# Substitutions in an antibody Fv against a fish cystatin domain

The binder covers a patch of helix, strand and loop on a cystatin domain-containing protein from Sinocyclocheilus grahami. Acidic loops lie beside hydrophobic side chains, and a strand offers its backbone for hydrogen bonding.

Target sequence: MSMPGGWSPVKPVTLEVIKICLEMRKQIEDNVENGSDSKVYIPLVYSSQIVNGTNYVVKVFLGGRDDGVCVHAKVHQALACSGGKLTLSGFQFPKTFGEPLNPF

Starting Fv: VH: EVQLVESGGGLVQPGGSLRLSCVASGFTFRISGMNWVRQAPGKGLEWLSYISFFESKTYYADSVKGRFTISRDNAKNSMYLQMNSLRAEDTAVYYCVRTRGGTFSPGTPEGTHSWGQGTLVTVSS VL: DIVMTQSPLSLPVTPGEPASISCRSSQSLLKNGSNYLDWYLQKPGQSPQLLIYLASNRASGVPDRFSGSGSGTDFTLKISRVEAEDVGVYYCMQSRGFLTFGQGTRLEIK

All structures and binding outcomes here come from computation, and none from experiment. Numbering runs sequentially along each chain, and binder residues are marked heavy or light.

At the start, heavy CDR-H3 pairs with the backbone of target Phe91 and Phe93. Heavy Ile31, Phe53 and Phe54 gather around target Val69, heavy Tyr50 hydrogen-bonds to target Glu33, and the light chain reaches target Asp30, Asn31 and Asn34. Each candidate is built on the best design so far, the incumbent.

## 1. Heavy Glu55Leu

Heavy Glu55Leu, compared with the starting design, is predicted to reduce affinity for the target. This CDR-H2 glutamate only grazes target Arg65, but leucine may forfeit a longer-range charge attraction. The leucine cannot be placed reliably, so that reading is tentative. The starting design remains the incumbent.

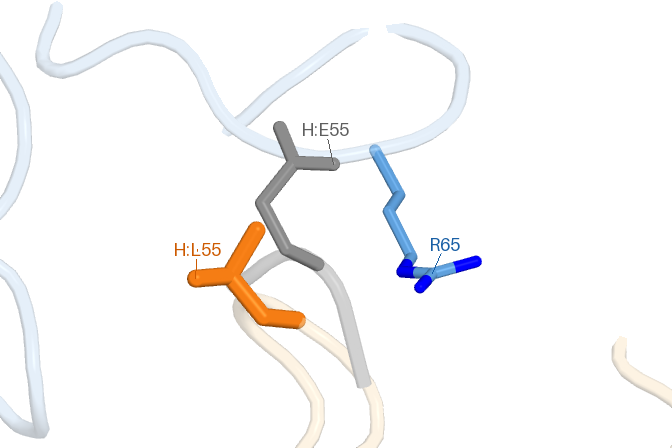
Heavy Glu55Leu beside target Arg65, with the old side chain gray, the new one orange and the target blue. Only one of the repeated predictions is pictured each time, with dashes for its possible hydrogen bonds; the text counts only contacts that most of the models share.

## 2. Heavy Ile31His + heavy Arg100Tyr

Introduced into the incumbent, heavy Ile31His + Arg100Tyr produces a large predicted loss in binding. Heavy Ile31, in CDR-H1, rests against target Val69, Pro94 and Thr96, while heavy Arg100, in CDR-H3, skims target Glu33. Lost hydrophobic packing or lost charge could be responsible, but the placement of both new residues is uncertain. The pair is dropped.

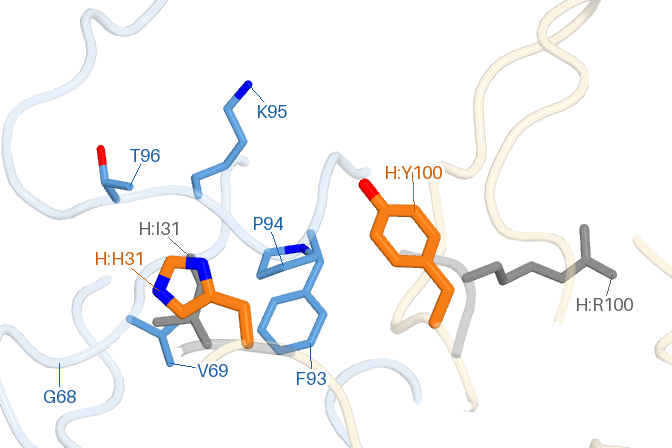
Heavy Ile31His + Arg100Tyr, with target Val69, Phe93, Pro94 and Thr96.

## 3. Heavy Thr99Arg + heavy Phe104Gln

With heavy Thr99Arg + Phe104Gln, the binder is expected to bind about as tightly. In CDR-H3, arginine turns a marginal contact with target Glu33 into a salt bridge. Glutamine keeps the backbone bond and packing with target Phe91 but gives up target Leu88, Ser89 and Gly90. Gain and loss may cancel, and the incumbent stays.

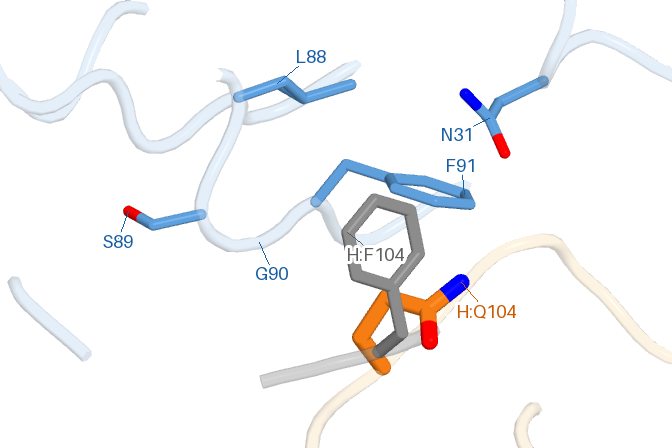
Heavy Phe104Gln, with target Asn31 and Leu88 through Phe91.

## 4. Heavy Ile31Leu + heavy Gly102Ser

With heavy Ile31Leu + Gly102Ser, the modelled complex seems about as tightly bound. Leucine holds target Val69 and Pro94 but loses Thr96. Serine, in CDR-H3, retains glycine's backbone bond to target Phe93, adds packing against target Phe91 and Phe93, and hydrogen-bonds to the backbone of target Asn31. The exchange brings no net benefit and is not kept.

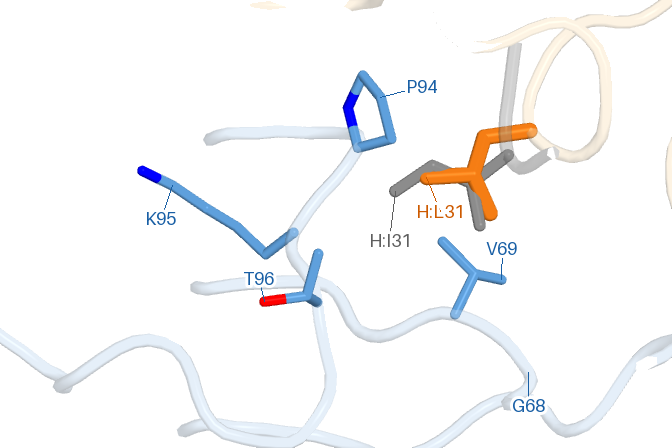
Heavy Ile31Leu among target Val69, Pro94, Lys95 and Thr96.

## 5. Heavy Gly101Trp + heavy Ser105Phe

Heavy Gly101Trp + Ser105Phe, compared with the incumbent, is predicted to enhance affinity. Tryptophan lies against target Pro94, which glycine hardly reaches. Where serine meets target Phe104, phenylalanine covers target Leu88 through Phe91, taking over part of that strand from heavy Phe104. Heavy Thr103 also gains packing and a hydrogen bond with target Gln92. The rings probably bury more surface, though their shares cannot be separated. Both are carried forward.

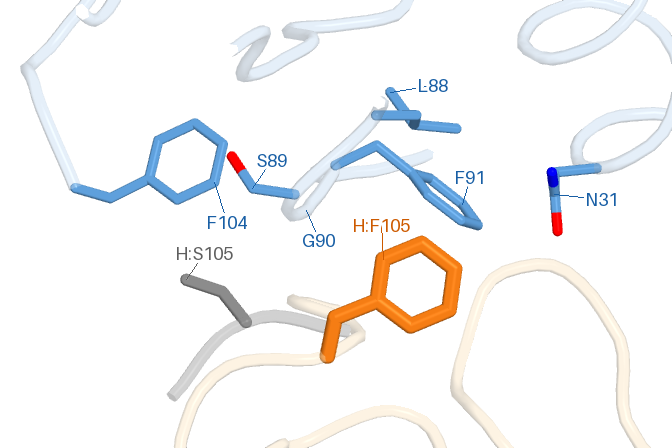
Heavy Ser105Phe, with target Leu88 through Phe91 and target Phe104.

## 6. Heavy Tyr50Phe + heavy Phe53Leu

Introduced into the incumbent, heavy Tyr50Phe + Phe53Leu produces essentially no change in predicted binding. Removing the tyrosine hydroxyl trades a hydrogen bond to target Glu33 for packing. Leucine keeps its predecessor's contacts with target Glu33, Val69 and Phe93. Backbone bonds from heavy Leu53 and Gly33 to target Glu33 may compensate for the hydroxyl. Neither CDR-H2 substitution is kept.

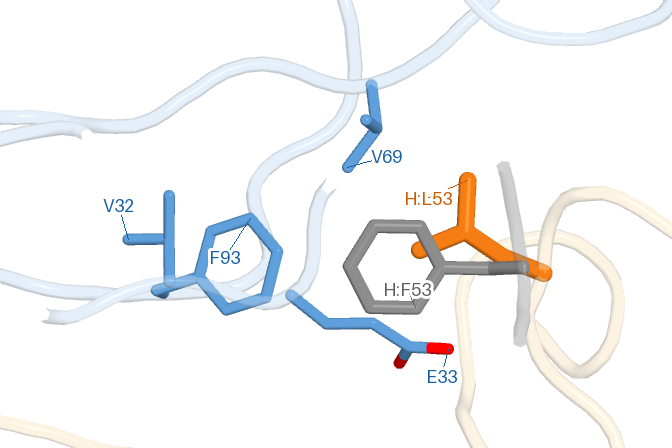
Heavy Phe53Leu, with target Val32, Glu33, Val69 and Phe93.

## 7. Heavy Thr99Pro + light Gly97Val

With heavy Thr99Pro + light Gly97Val, the binder is expected to bind more tightly. Proline settles against target Glu33, where the incumbent's threonine makes no lasting contact. Valine, in CDR-L3, only brushes target Asn34, as glycine does. Either substitution could help by restricting its loop's motion, which lowers the cost of ordering on binding. This candidate becomes the incumbent.

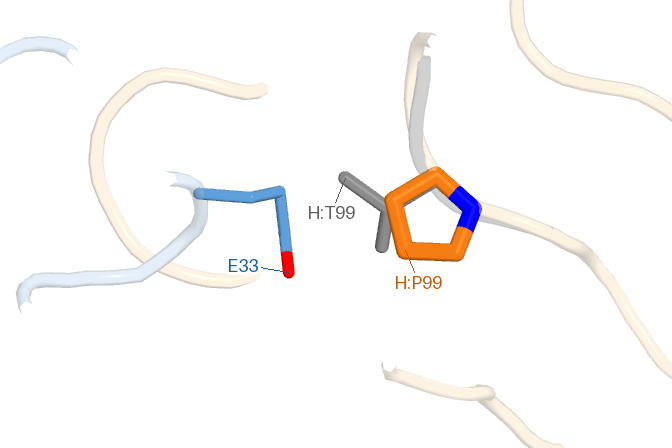
Heavy Thr99Pro beside target Glu33.

## 8. Heavy Tyr59Ser + heavy Gly102Leu

With heavy Tyr59Ser + Gly102Leu, the modelled complex seems more loosely bound. Serine loses a faint CDR-H2 contact with target Asp37. Leucine keeps the backbone bond to target Phe93 and adds packing against target Phe91, but neighbouring heavy Thr103 lets go of target Gln92 and Phe104. The extra bulk may shift the loop. Both are discarded.

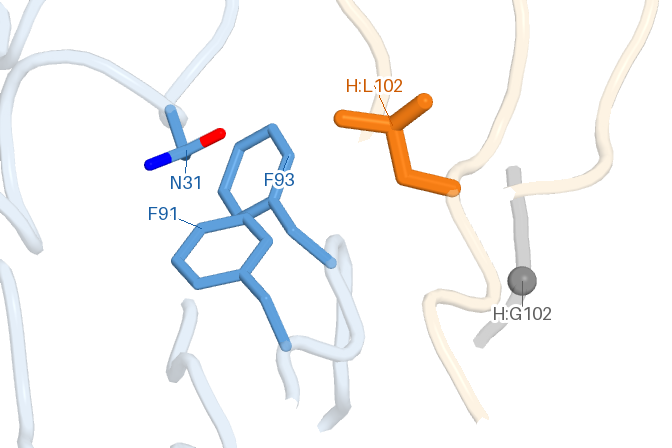
Heavy Gly102Leu, with target Asn31, Phe91 and Phe93.

## 9. Heavy Glu55Leu

Heavy Glu55Leu, compared with the present incumbent, is again predicted to reduce affinity. Both side chains make only glancing contact with target Arg65, so packing does not explain the result. The repeat supports the inference that negative charge helps near this arginine. Glutamate stays.

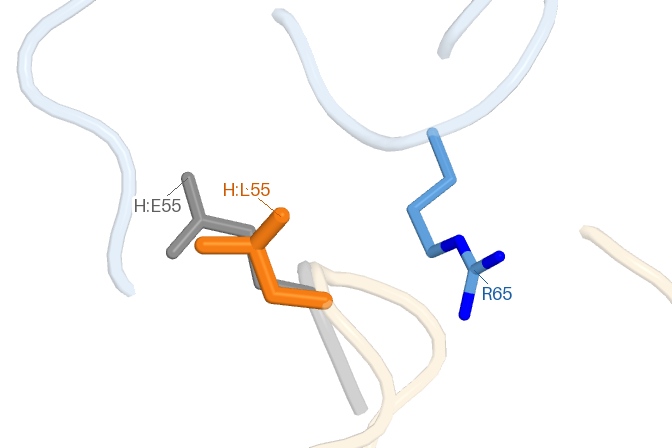
Heavy Glu55Leu near target Arg65.

## 10. Heavy Gly102Thr

Introduced into the incumbent, heavy Gly102Thr produces a loss in predicted binding. Threonine preserves the backbone bond to target Phe93 and gains contact with target Phe91, yet heavy Thr103 again loses target Gln92 and Phe104. This single substitution suggests that bulk here unseats the neighbour. The serine tolerated in candidate 4 is smaller, and its parent lacks those neighbouring contacts. Glycine is retained.

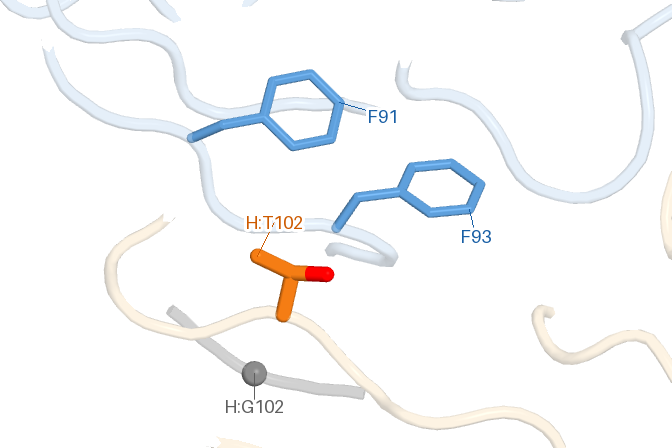
Heavy Gly102Thr, with target Phe91 and Phe93.

## 11. Heavy Trp101Tyr

With heavy Trp101Tyr, the binder is expected to bind less tightly. Both rings sit against target Pro94, so the contacts alone do not account for the loss. Tryptophan's broader face may cover the proline more fully. The incumbent stands.

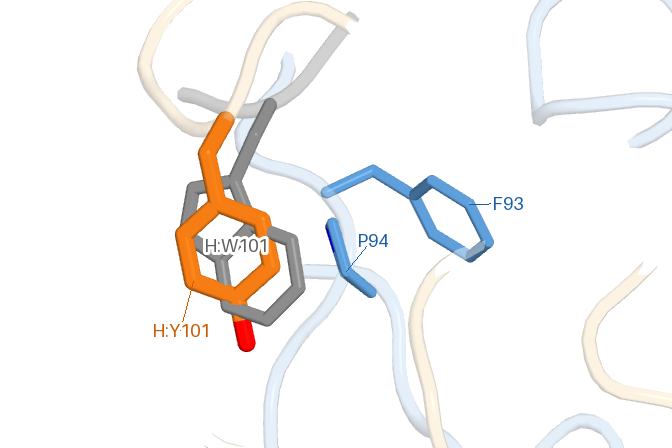
Heavy Trp101Tyr, with target Phe93 and Pro94.

## 12. Heavy Phe105Tyr + light Lys31Asn

With heavy Phe105Tyr + light Lys31Asn, the modelled complex seems about as tightly bound. In this incumbent, heavy Phe105 leans on target Phe104, and tyrosine does likewise. In CDR-L1, lysine touches target Asp30 and Asn31 and bonds to the former's backbone, whereas asparagine hydrogen-bonds to target Asn31. The polar contacts may be roughly equivalent. The pair is not adopted.

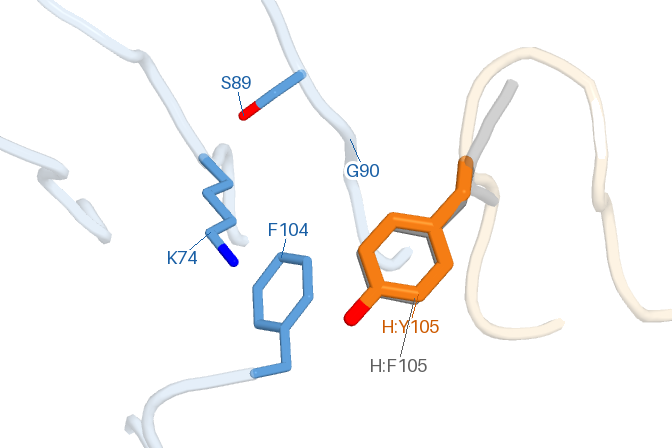
Heavy Phe105Tyr, with target Lys74, Ser89, Gly90 and Phe104.

## 13. Heavy Trp101Ser + heavy Thr103Ser

Heavy Trp101Ser + Thr103Ser, compared with the incumbent, is predicted to reduce affinity. Tryptophan's packing against target Pro94 fades to a light touch, and threonine's hold on target Gln92 and Phe104 is lost. The serines appear too small to fill these sites, though either could dominate the loss. Neither is kept.

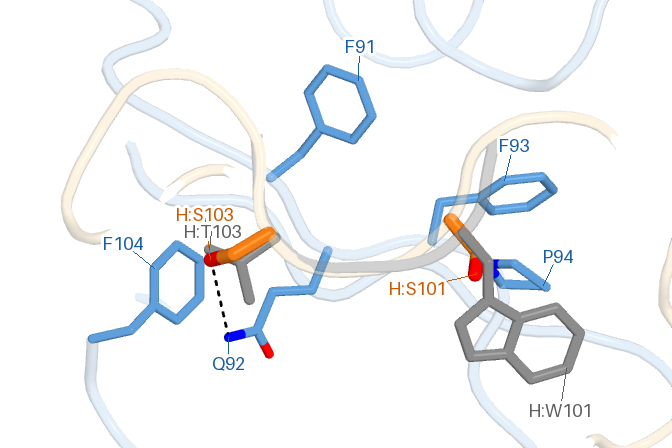
Heavy Trp101Ser + Thr103Ser, with target Phe91 through Pro94 and target Phe104.

## 14. Heavy Gly102Val + light Phe98Thr

Introduced into the incumbent, heavy Gly102Val + light Phe98Thr produces a large loss in predicted binding. Valine keeps the backbone bond to target Phe93, but heavy Thr103 once more detaches from target Gln92 and Phe104. In CDR-L3, threonine loses phenylalanine's packing and backbone hydrogen bond with target Asn34. Disruption at separate sites may explain the size of the drop. The incumbent is unchanged.

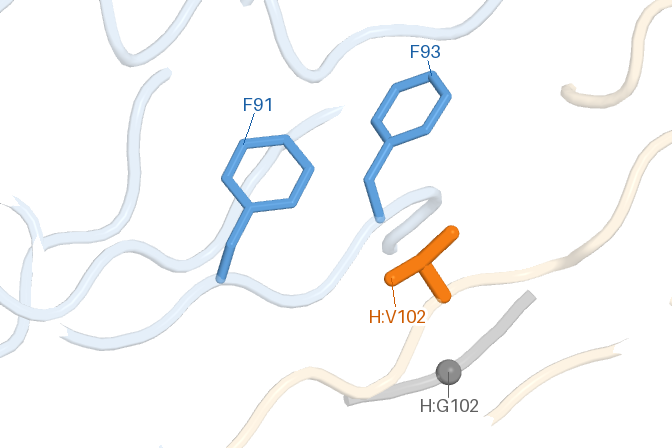
Heavy Gly102Val, with target Phe91 and Phe93.

## 15. Heavy Phe54Leu

With heavy Phe54Leu, the binder is expected to bind about as tightly. The CDR-H2 ring spans target Ser36, Ser38 and Leu62 through Gly64, while leucine reaches only target Ser38. The shrinking footprint does not explain the even result, and may mean these contacts contribute little. Phenylalanine stays.

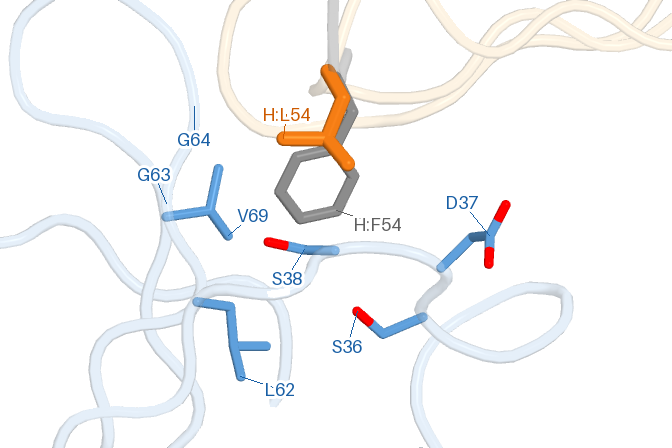
Heavy Phe54Leu, with target Ser36 through Ser38, Leu62 through Gly64, and Val69.

## 16. Light Lys31Pro

With light Lys31Pro, the modelled complex seems more tightly bound. Proline surrenders lysine's hydrogen bond and scarcely meets target Asp30 and Asn31. The gains appear in CDR-H3: heavy Phe104 reaches target Phe93, heavy Phe105 pairs its backbone with that of target Phe91, and heavy Pro106 replaces heavy Thr103 against target Phe104. Proline may reshape CDR-L1 so that the heavy loop seats better. It is carried forward.

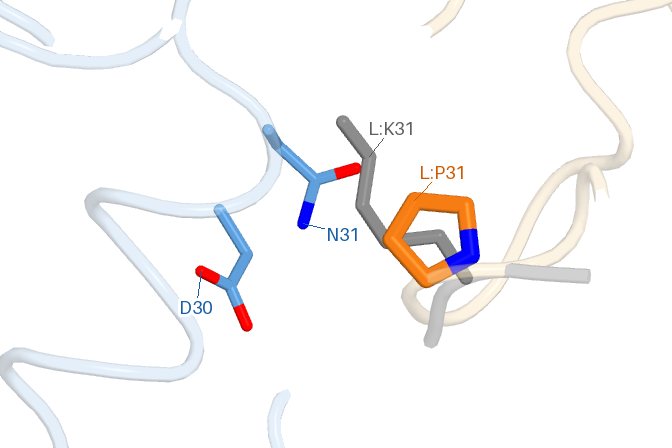
Light Lys31Pro beside target Asp30 and Asn31.

## The resulting design and the target's preferences

Candidate 16 is the best overall, with a confidently modelled interface and predicted binding far stronger than at the start. It carries heavy Thr99Pro + Gly101Trp + Ser105Phe and light Lys31Pro + Gly97Val.

Final Fv: VH: EVQLVESGGGLVQPGGSLRLSCVASGFTFRISGMNWVRQAPGKGLEWLSYISFFESKTYYADSVKGRFTISRDNAKNSMYLQMNSLRAEDTAVYYCVRPRWGTFFPGTPEGTHSWGQGTLVTVSS VL: DIVMTQSPLSLPVTPGEPASISCRSSQSLLPNGSNYLDWYLQKPGQSPQLLIYLASNRASGVPDRFSGSGSGTDFTLKISRVEAEDVGVYYCMQSRVFLTFGQGTRLEIK

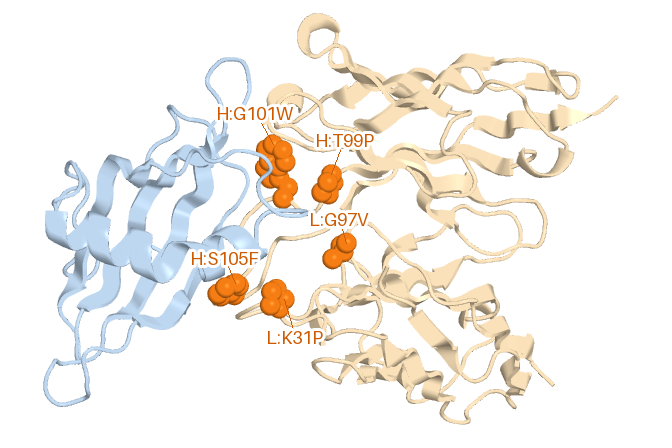
The final complex, with the target pale blue, the binder pale orange and side chains that differ from the start as orange spheres.

The predictions favor a CDR-H3 that pairs with the backbone of target Phe91 and Phe93 and covers the nearby surface with rings. That means tryptophan at heavy 101 over target Pro94, glycine at heavy 102, threonine at heavy 103 against target Gln92, and aromatics at heavy 104 and 105. Proline is favored at light 31, as is heavy Pro99 together with light Val97, perhaps because they set loop shape.

Around this core, the predictions favor an aliphatic residue at heavy 31 against target Val69 and Pro94, glutamate at heavy 55 near target Arg65, and phenylalanine at light 98 against target Asn34. The evidence for heavy 31 and light 98 comes only from paired substitutions. Heavy 53 and 54 appear to accept leucine.

The changes to avoid are a smaller side chain at heavy 101, leucine in place of the charge at heavy 55, and branched side chains at heavy 102, where any added packing comes with the loss of the neighbouring threonine's hold on the target.